The target is a hydrogenase expression/formation protein from the Terrabacteria group, possibly a single domain of it.

Target sequence: MKKIVLLGIGNLLYSDEGLGVQVVQALQREYFFPDNVEVVDGGTQGLLLLEYLEEADYFLCVDAVNGGEEPGTLIRMEREELPHYVGIKMSQHQLGFQEVLALARLRGTLPEKIVLLGLQPASFDFGMELSAPIYQALPTLKEALLEQLREWDAMPLKIE

Starting minibinder: SMTIEEQIEAHTDDLNTAIAILPKLIRLKANTGSGRLKRGDSKLRDITIDLIKMVSQQIKDLL

All structures and binding outcomes here come from computational prediction, not from measurement.

The first design, K24H/L63Q, weakens the modelled interaction. In the starting binder, Lys24 on helix 1 lies against the target's Leu95 and forms a salt bridge with its Glu99, while the terminal Leu63 makes no lasting contact. The variant has no reliable placement. Histidine is shorter than lysine and mostly uncharged, so losing the bridge is a plausible cause.

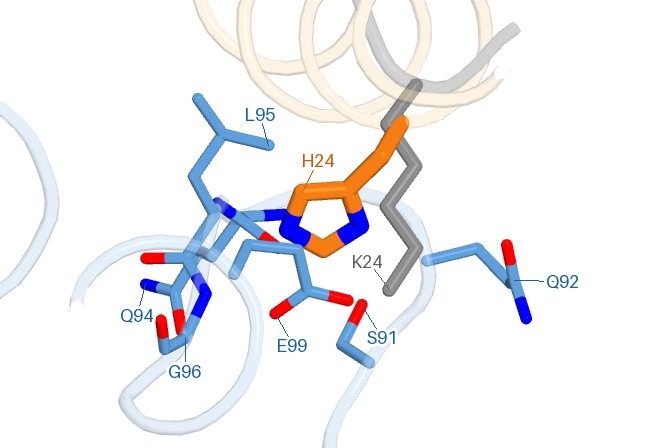
K24H overlaid on the earlier pose near Leu95 and Glu99, with the old side chain gray, the new one orange and target residues blue. The close-ups each come from a single predicted structure, whose polar contacts are dashed; the discussion ignores those that don't recur across predictions.

I47D/T48D is expected to reduce affinity. On binder helix 2, Ile47 rests against the target's Arg107 and Thr48 grazes its Leu103. With two aspartates there, the binding mode is uncertain. Acids might seem a good match for arginine, but they probably make poor partners for its hydrocarbon stem and the nearby leucine.

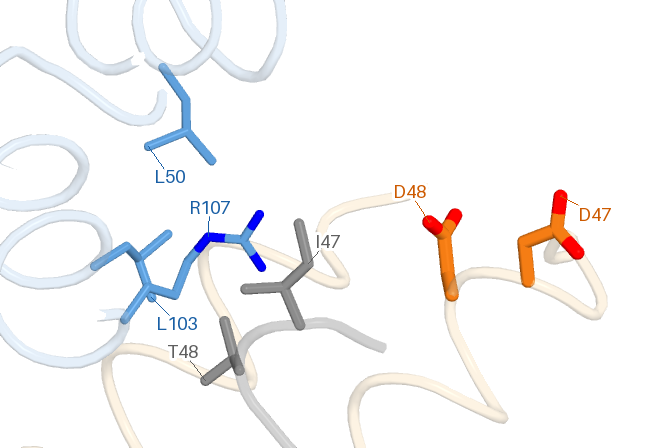
I47D/T48D overlaid on the earlier pose, with target Leu50, Leu103 and Arg107.

With K24R/L44M, the modelled interaction gets weaker. Binder Leu44, on helix 2, normally nestles against the target's Gly46, Leu47 and Leu95. Methionine stays hydrophobic, and arginine keeps the charge that faces target Glu99, yet no dependable pose emerges. Shape may matter as well as chemical class, though either swap could be responsible.

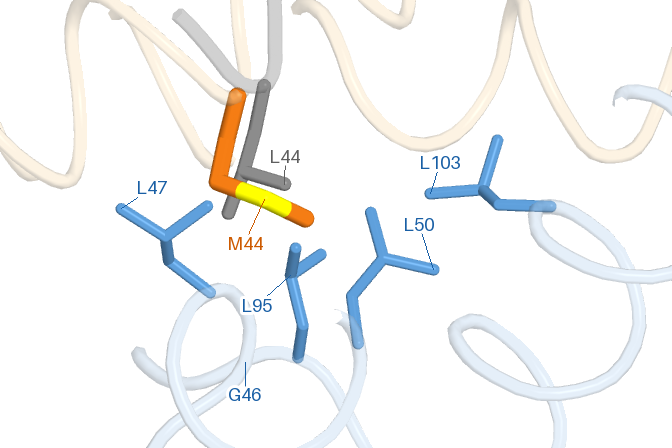
L44M beside target Gly46, Leu47 and Leu95.

K24Q/L28A also lowers predicted affinity. Glutamine cannot form the salt bridge with target Glu99, and alanine removes most of the helix 1 side chain that touched target His93. The placement is unreliable, perhaps because neighboring turns of the helix lose their hold together.

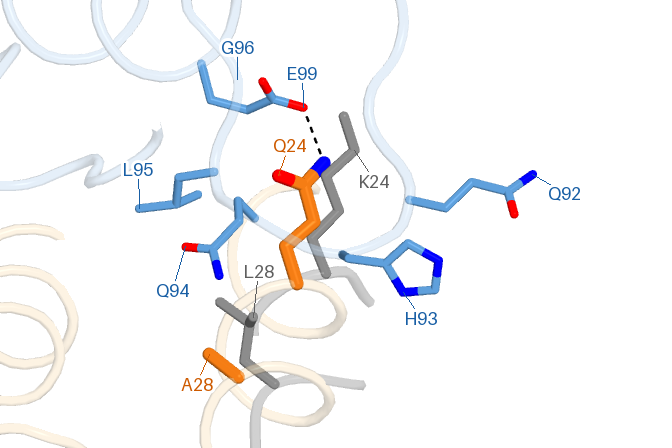
K24Q/L28A with target His93, Leu95 and Glu99.

Next comes D14N/L44I, and the modelled interaction weakens. Binder Asp14, on helix 1, pairs with the target's Arg105 and leans on its Leu106. Asparagine keeps the size but drops the charge, while isoleucine moves the branch at position 44 closer to the backbone. Both could disturb the fit, but the pose is too uncertain to tell.

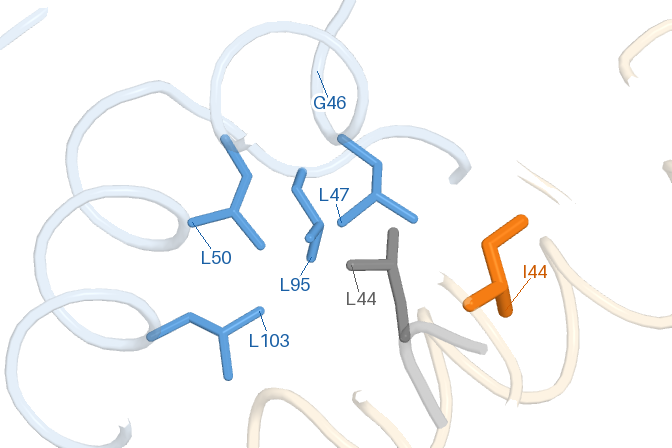
L44I near target Gly46, Leu47 and Leu95.

For A18G/L44H, the prediction is reduced affinity, again without a trustworthy complex. Binder Ala18 only brushed target Leu106, but glycine tends to destabilize a helix. Histidine at 44 may also be a poor substitute for leucine against the target's Leu47 and Leu95. The starting binder is still the current lead.

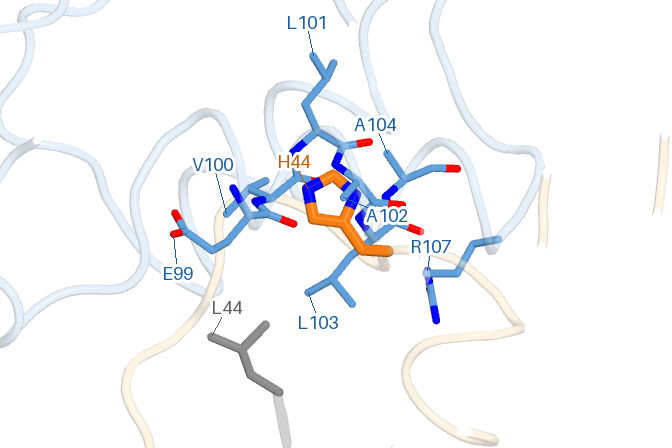
L44H overlaid on the earlier pose, with target Val100, Leu103 and Arg107.

P23E/R36E makes the modelled interaction much stronger. Neither binder position has a persistent target contact before or after, so the contacts explain little, although binder Leu25 now meets target Leu95. Removing a proline from helix 1 could make that helix more regular, and the added negative charge, including the reversal on helix 2, could also matter. Both swaps go into the current lead.

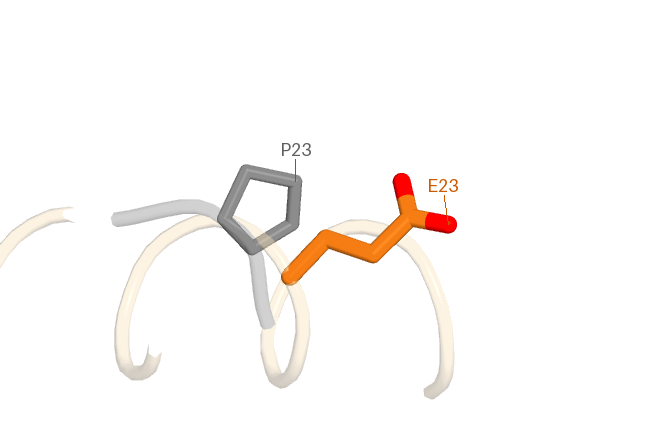
P23E, with no target residue close enough to draw.

On that background, D14E/L44I is expected to reduce affinity sharply. Binder Glu14 still touches target Leu106 but loses the salt bridge to Arg105, suggesting that the acid's length matters. Ile44 keeps leucine's partners and adds target Leu103. Elsewhere, binder Leu28 gains target Leu95 as Ile21 loses it, and binder Ile47 reaches target Leu103. The added packing evidently does not compensate, though the bridge cannot be blamed alone.

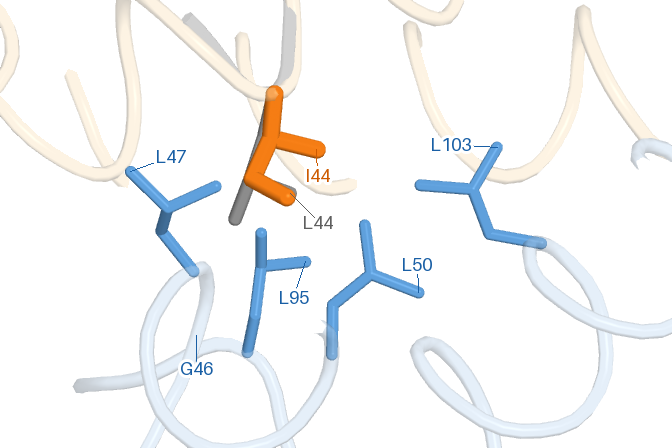
L44I among target Gly46, Leu47, Leu95 and Leu103.

The modelled interaction is weaker with G40V/L51M, both on helix 2. Valine turns binder Gly40's glancing contact with target Leu47 into a fuller one, and Met51 meets the target's Leu106 and Arg107 just as leucine did. However, binder Lys24 stops lying against target Glu99. The contacts give no clear cause; valine's modest helix propensity or methionine's flexibility might contribute.

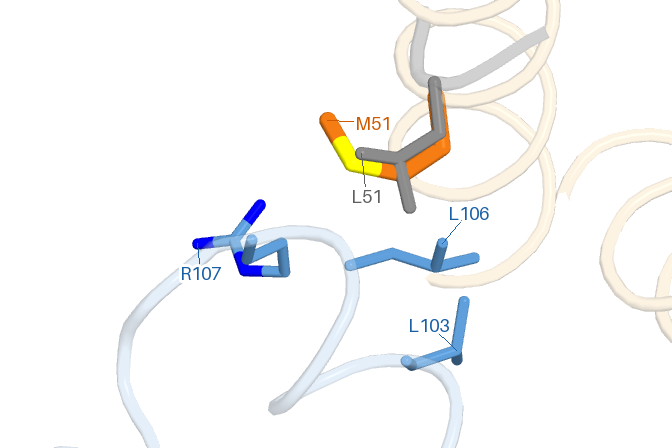
L51M facing target Leu103, Leu106 and Arg107.

L25R/L44I brings a large drop in predicted affinity. Binder Leu25 had been covering target Leu95, and Leu44 sat against that same residue from the other helix. The variant cannot be placed reliably. A charged arginine probably suits this greasy spot badly, but isoleucine at 44 has also appeared only in weaker designs.

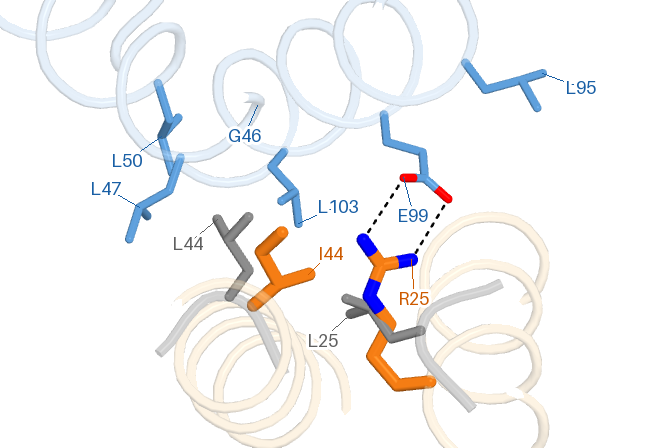
L25R/L44I around target Leu47, Leu95 and Glu99.

A18L/L25I is expected to enhance affinity. Binder Leu18 settles against target Leu106, which alanine hardly reached, and Ile25 maintains the contact with target Leu95. Binder Leu51 picks up target Leu103, while Lys24 loses its packing against target Glu99. Fuller coverage of the target's leucines is a reasonable explanation, without singling out either swap. This becomes the current lead.

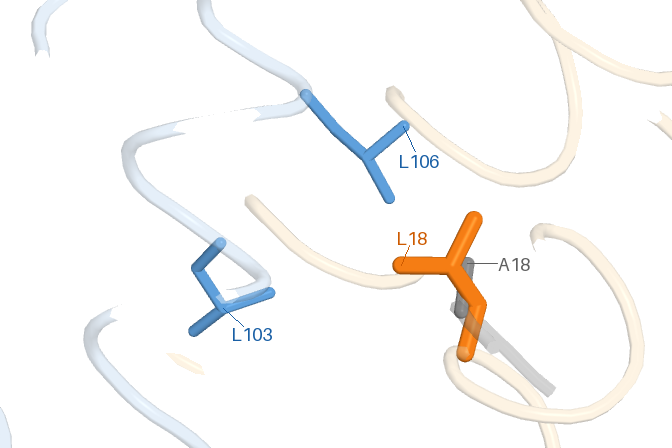
A18L next to target Leu103 and Leu106.

With D14E/L51Y, the modelled interaction gets far weaker and the pose becomes uncertain. Binder Asp14 had bridged to target Arg105, and Leu51 had fitted among the target's Leu103, Leu106 and Arg107. Glutamate already failed to keep that bridge once, and a tyrosine ring may be too bulky at 51.

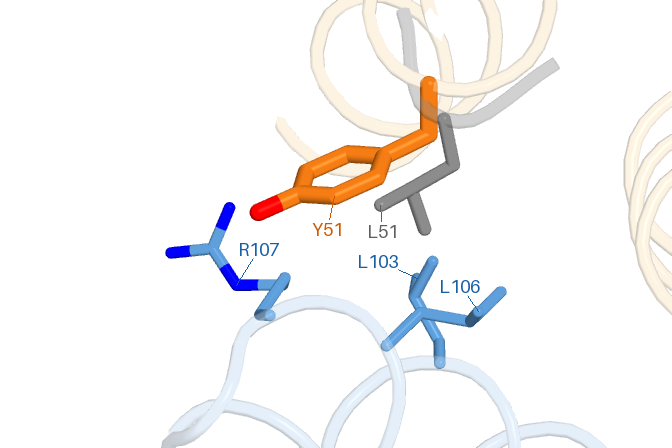
L51Y with target Leu103, Leu106 and Arg107.

I4T/D41Y strengthens the modelled interaction. Binder position 4 stays clear of the target, but on helix 2, Tyr41 lies against target Leu47 where aspartate had no regular partner. A ring covering a leucine is the likelier source of the gain. Binder Lys24 regains packing with target Glu99 and Leu28 reaches target Leu95, while binder Ile21, Lys43 and Leu44 let go of target Leu95, Leu47 and Gly46, respectively. Both swaps join the current lead.

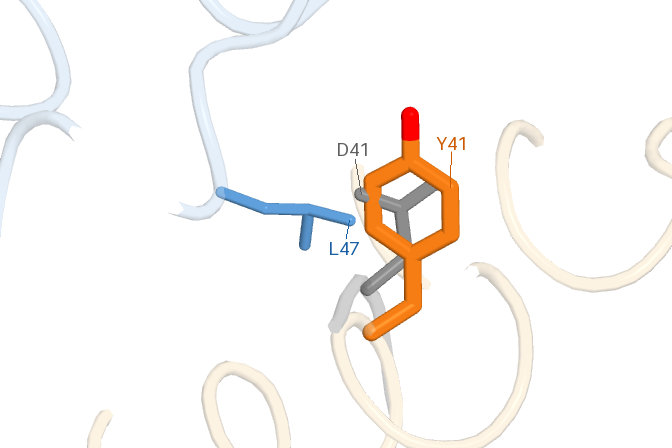
D41Y alongside target Leu47.

L18A/L37Q leaves predicted affinity essentially unchanged. Binder Ala18 only skims target Leu106, and Gln37 trades leucine's contact with target Leu47 for a faint one with Gln45. Binder Tyr41 also loses target Leu47, but binder Lys43, Leu44 and Thr48 gain target Leu47, Gly46 and Leu103, respectively. These shifts may cancel out, and they suggest neither replaced leucine is essential. The current lead stays.

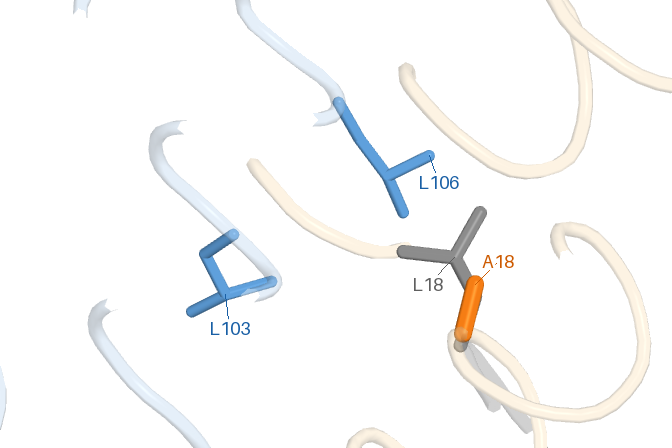
L18A near target Leu103 and Leu106.

Predicted affinity falls steeply with I21M/L51V. Binder Met21, on helix 1, keeps isoleucine's contacts with target Glu99 and Leu103, and Val51 keeps leucine's with target Leu103, Leu106 and Arg107. Unchanged partners do not explain the loss. A shorter valine and a more flexible methionine may simply fit less snugly around the target's Leu103.

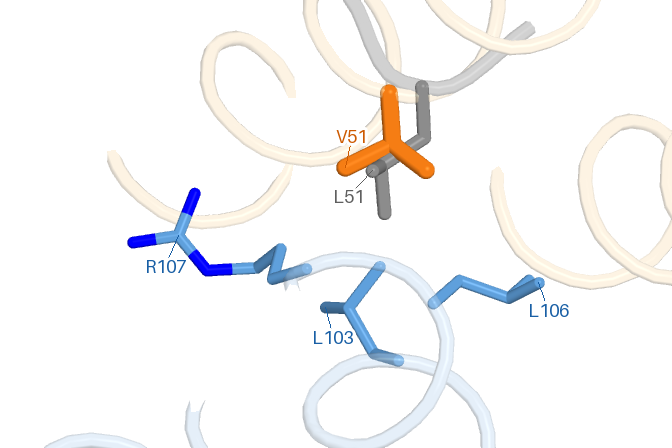
L51V opposite target Leu103, Leu106 and Arg107.

I21W/L37M greatly weakens the modelled interaction, leaving no credible pose. Binder Ile21 sat against the target's Glu99 and Leu103, and Leu37 against its Leu47. Since the design with glutamine at 37 held steady, the stronger suspect is tryptophan, which may be too large for the space at 21.

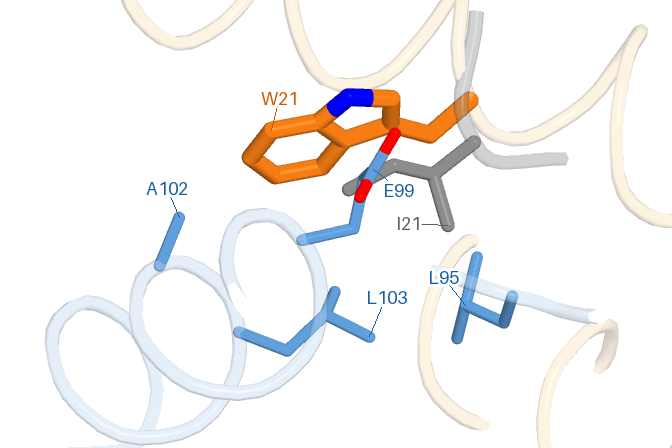
I21W by target Leu95, Glu99 and Leu103.

L37E/L44Y is expected to enhance affinity. Binder Glu37 still touches target Leu47. Binder Leu44 had been contacting the target's Leu47 and Leu50; Tyr44 keeps both, extends to Leu95, Val100 and Leu103, and hydrogen bonds to the backbone of Leu47 and Leu50. Tyrosine plausibly combines a reach and a hydroxyl that methionine, isoleucine and histidine could not offer, although they were tried on earlier backgrounds and no design separates it from Glu37. Both swaps are kept.

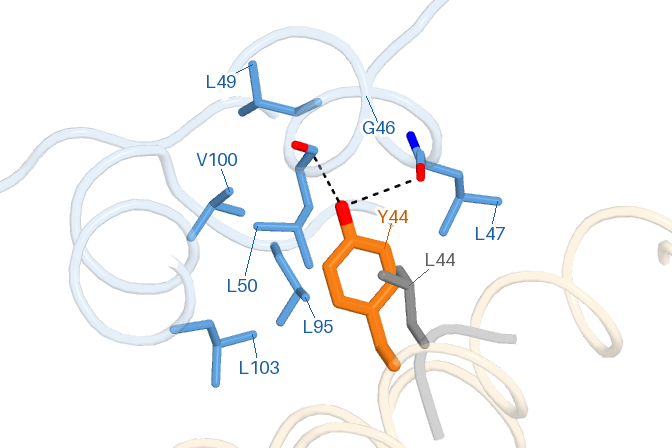
L44Y amid target Leu47, Leu50, Leu95, Val100 and Leu103.

That design is the best overall, carrying I4T/A18L/P23E/L25I/R36E/L37E/D41Y/L44Y. Its interface is modelled with confidence, and its predicted binding is far stronger than the starting binder's.

Final sequence: SMTTEEQIEAHTDDLNTLIAILEKIIRLKANTGSGEEKRGYSKYRDITIDLIKMVSQQIKDLL

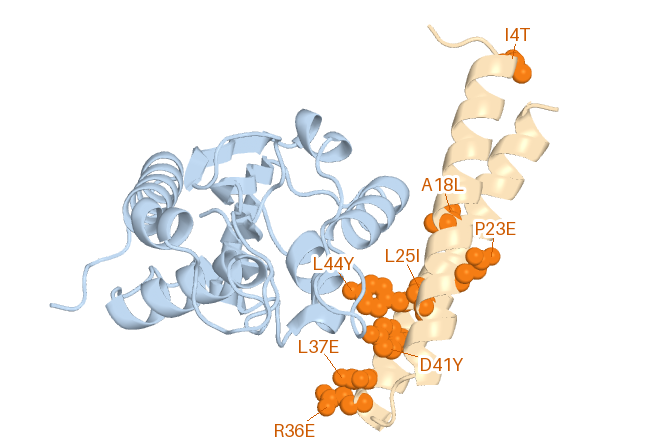
The final complex, with the target pale blue, the binder pale orange and side chains changed from the start as orange spheres.

For this target, the predictions favor hydrophobic coverage of Leu47, Leu50, Leu95, Val100, Leu103 and Leu106. On binder helix 2, that means tyrosine at 44 for packing and backbone hydrogen bonds, tyrosine at 41 over target Leu47, isoleucine at 47 against target Leu50 and Arg107, and leucine at 51. On helix 1, they favor isoleucine at 21 and aliphatic side chains at 25 and 28 around target Leu95. Binder positions 18 and 37 appear more forgiving.

Around that core, the predictions favor binder Asp14 paired with target Arg105 and binder Lys24 with target Glu99; the final model also pairs binder Lys43 with target Glu51. Away from the interface, keep Glu23 and Glu36, which together gave the largest predicted gain.

Every swap was tested in a pair, so the warnings are provisional, but the predictions argue against even conservative replacements at binder positions 14, 21, 24 and 51, against charge at 25, 47 or 48, and against methionine, isoleucine or histidine at 44.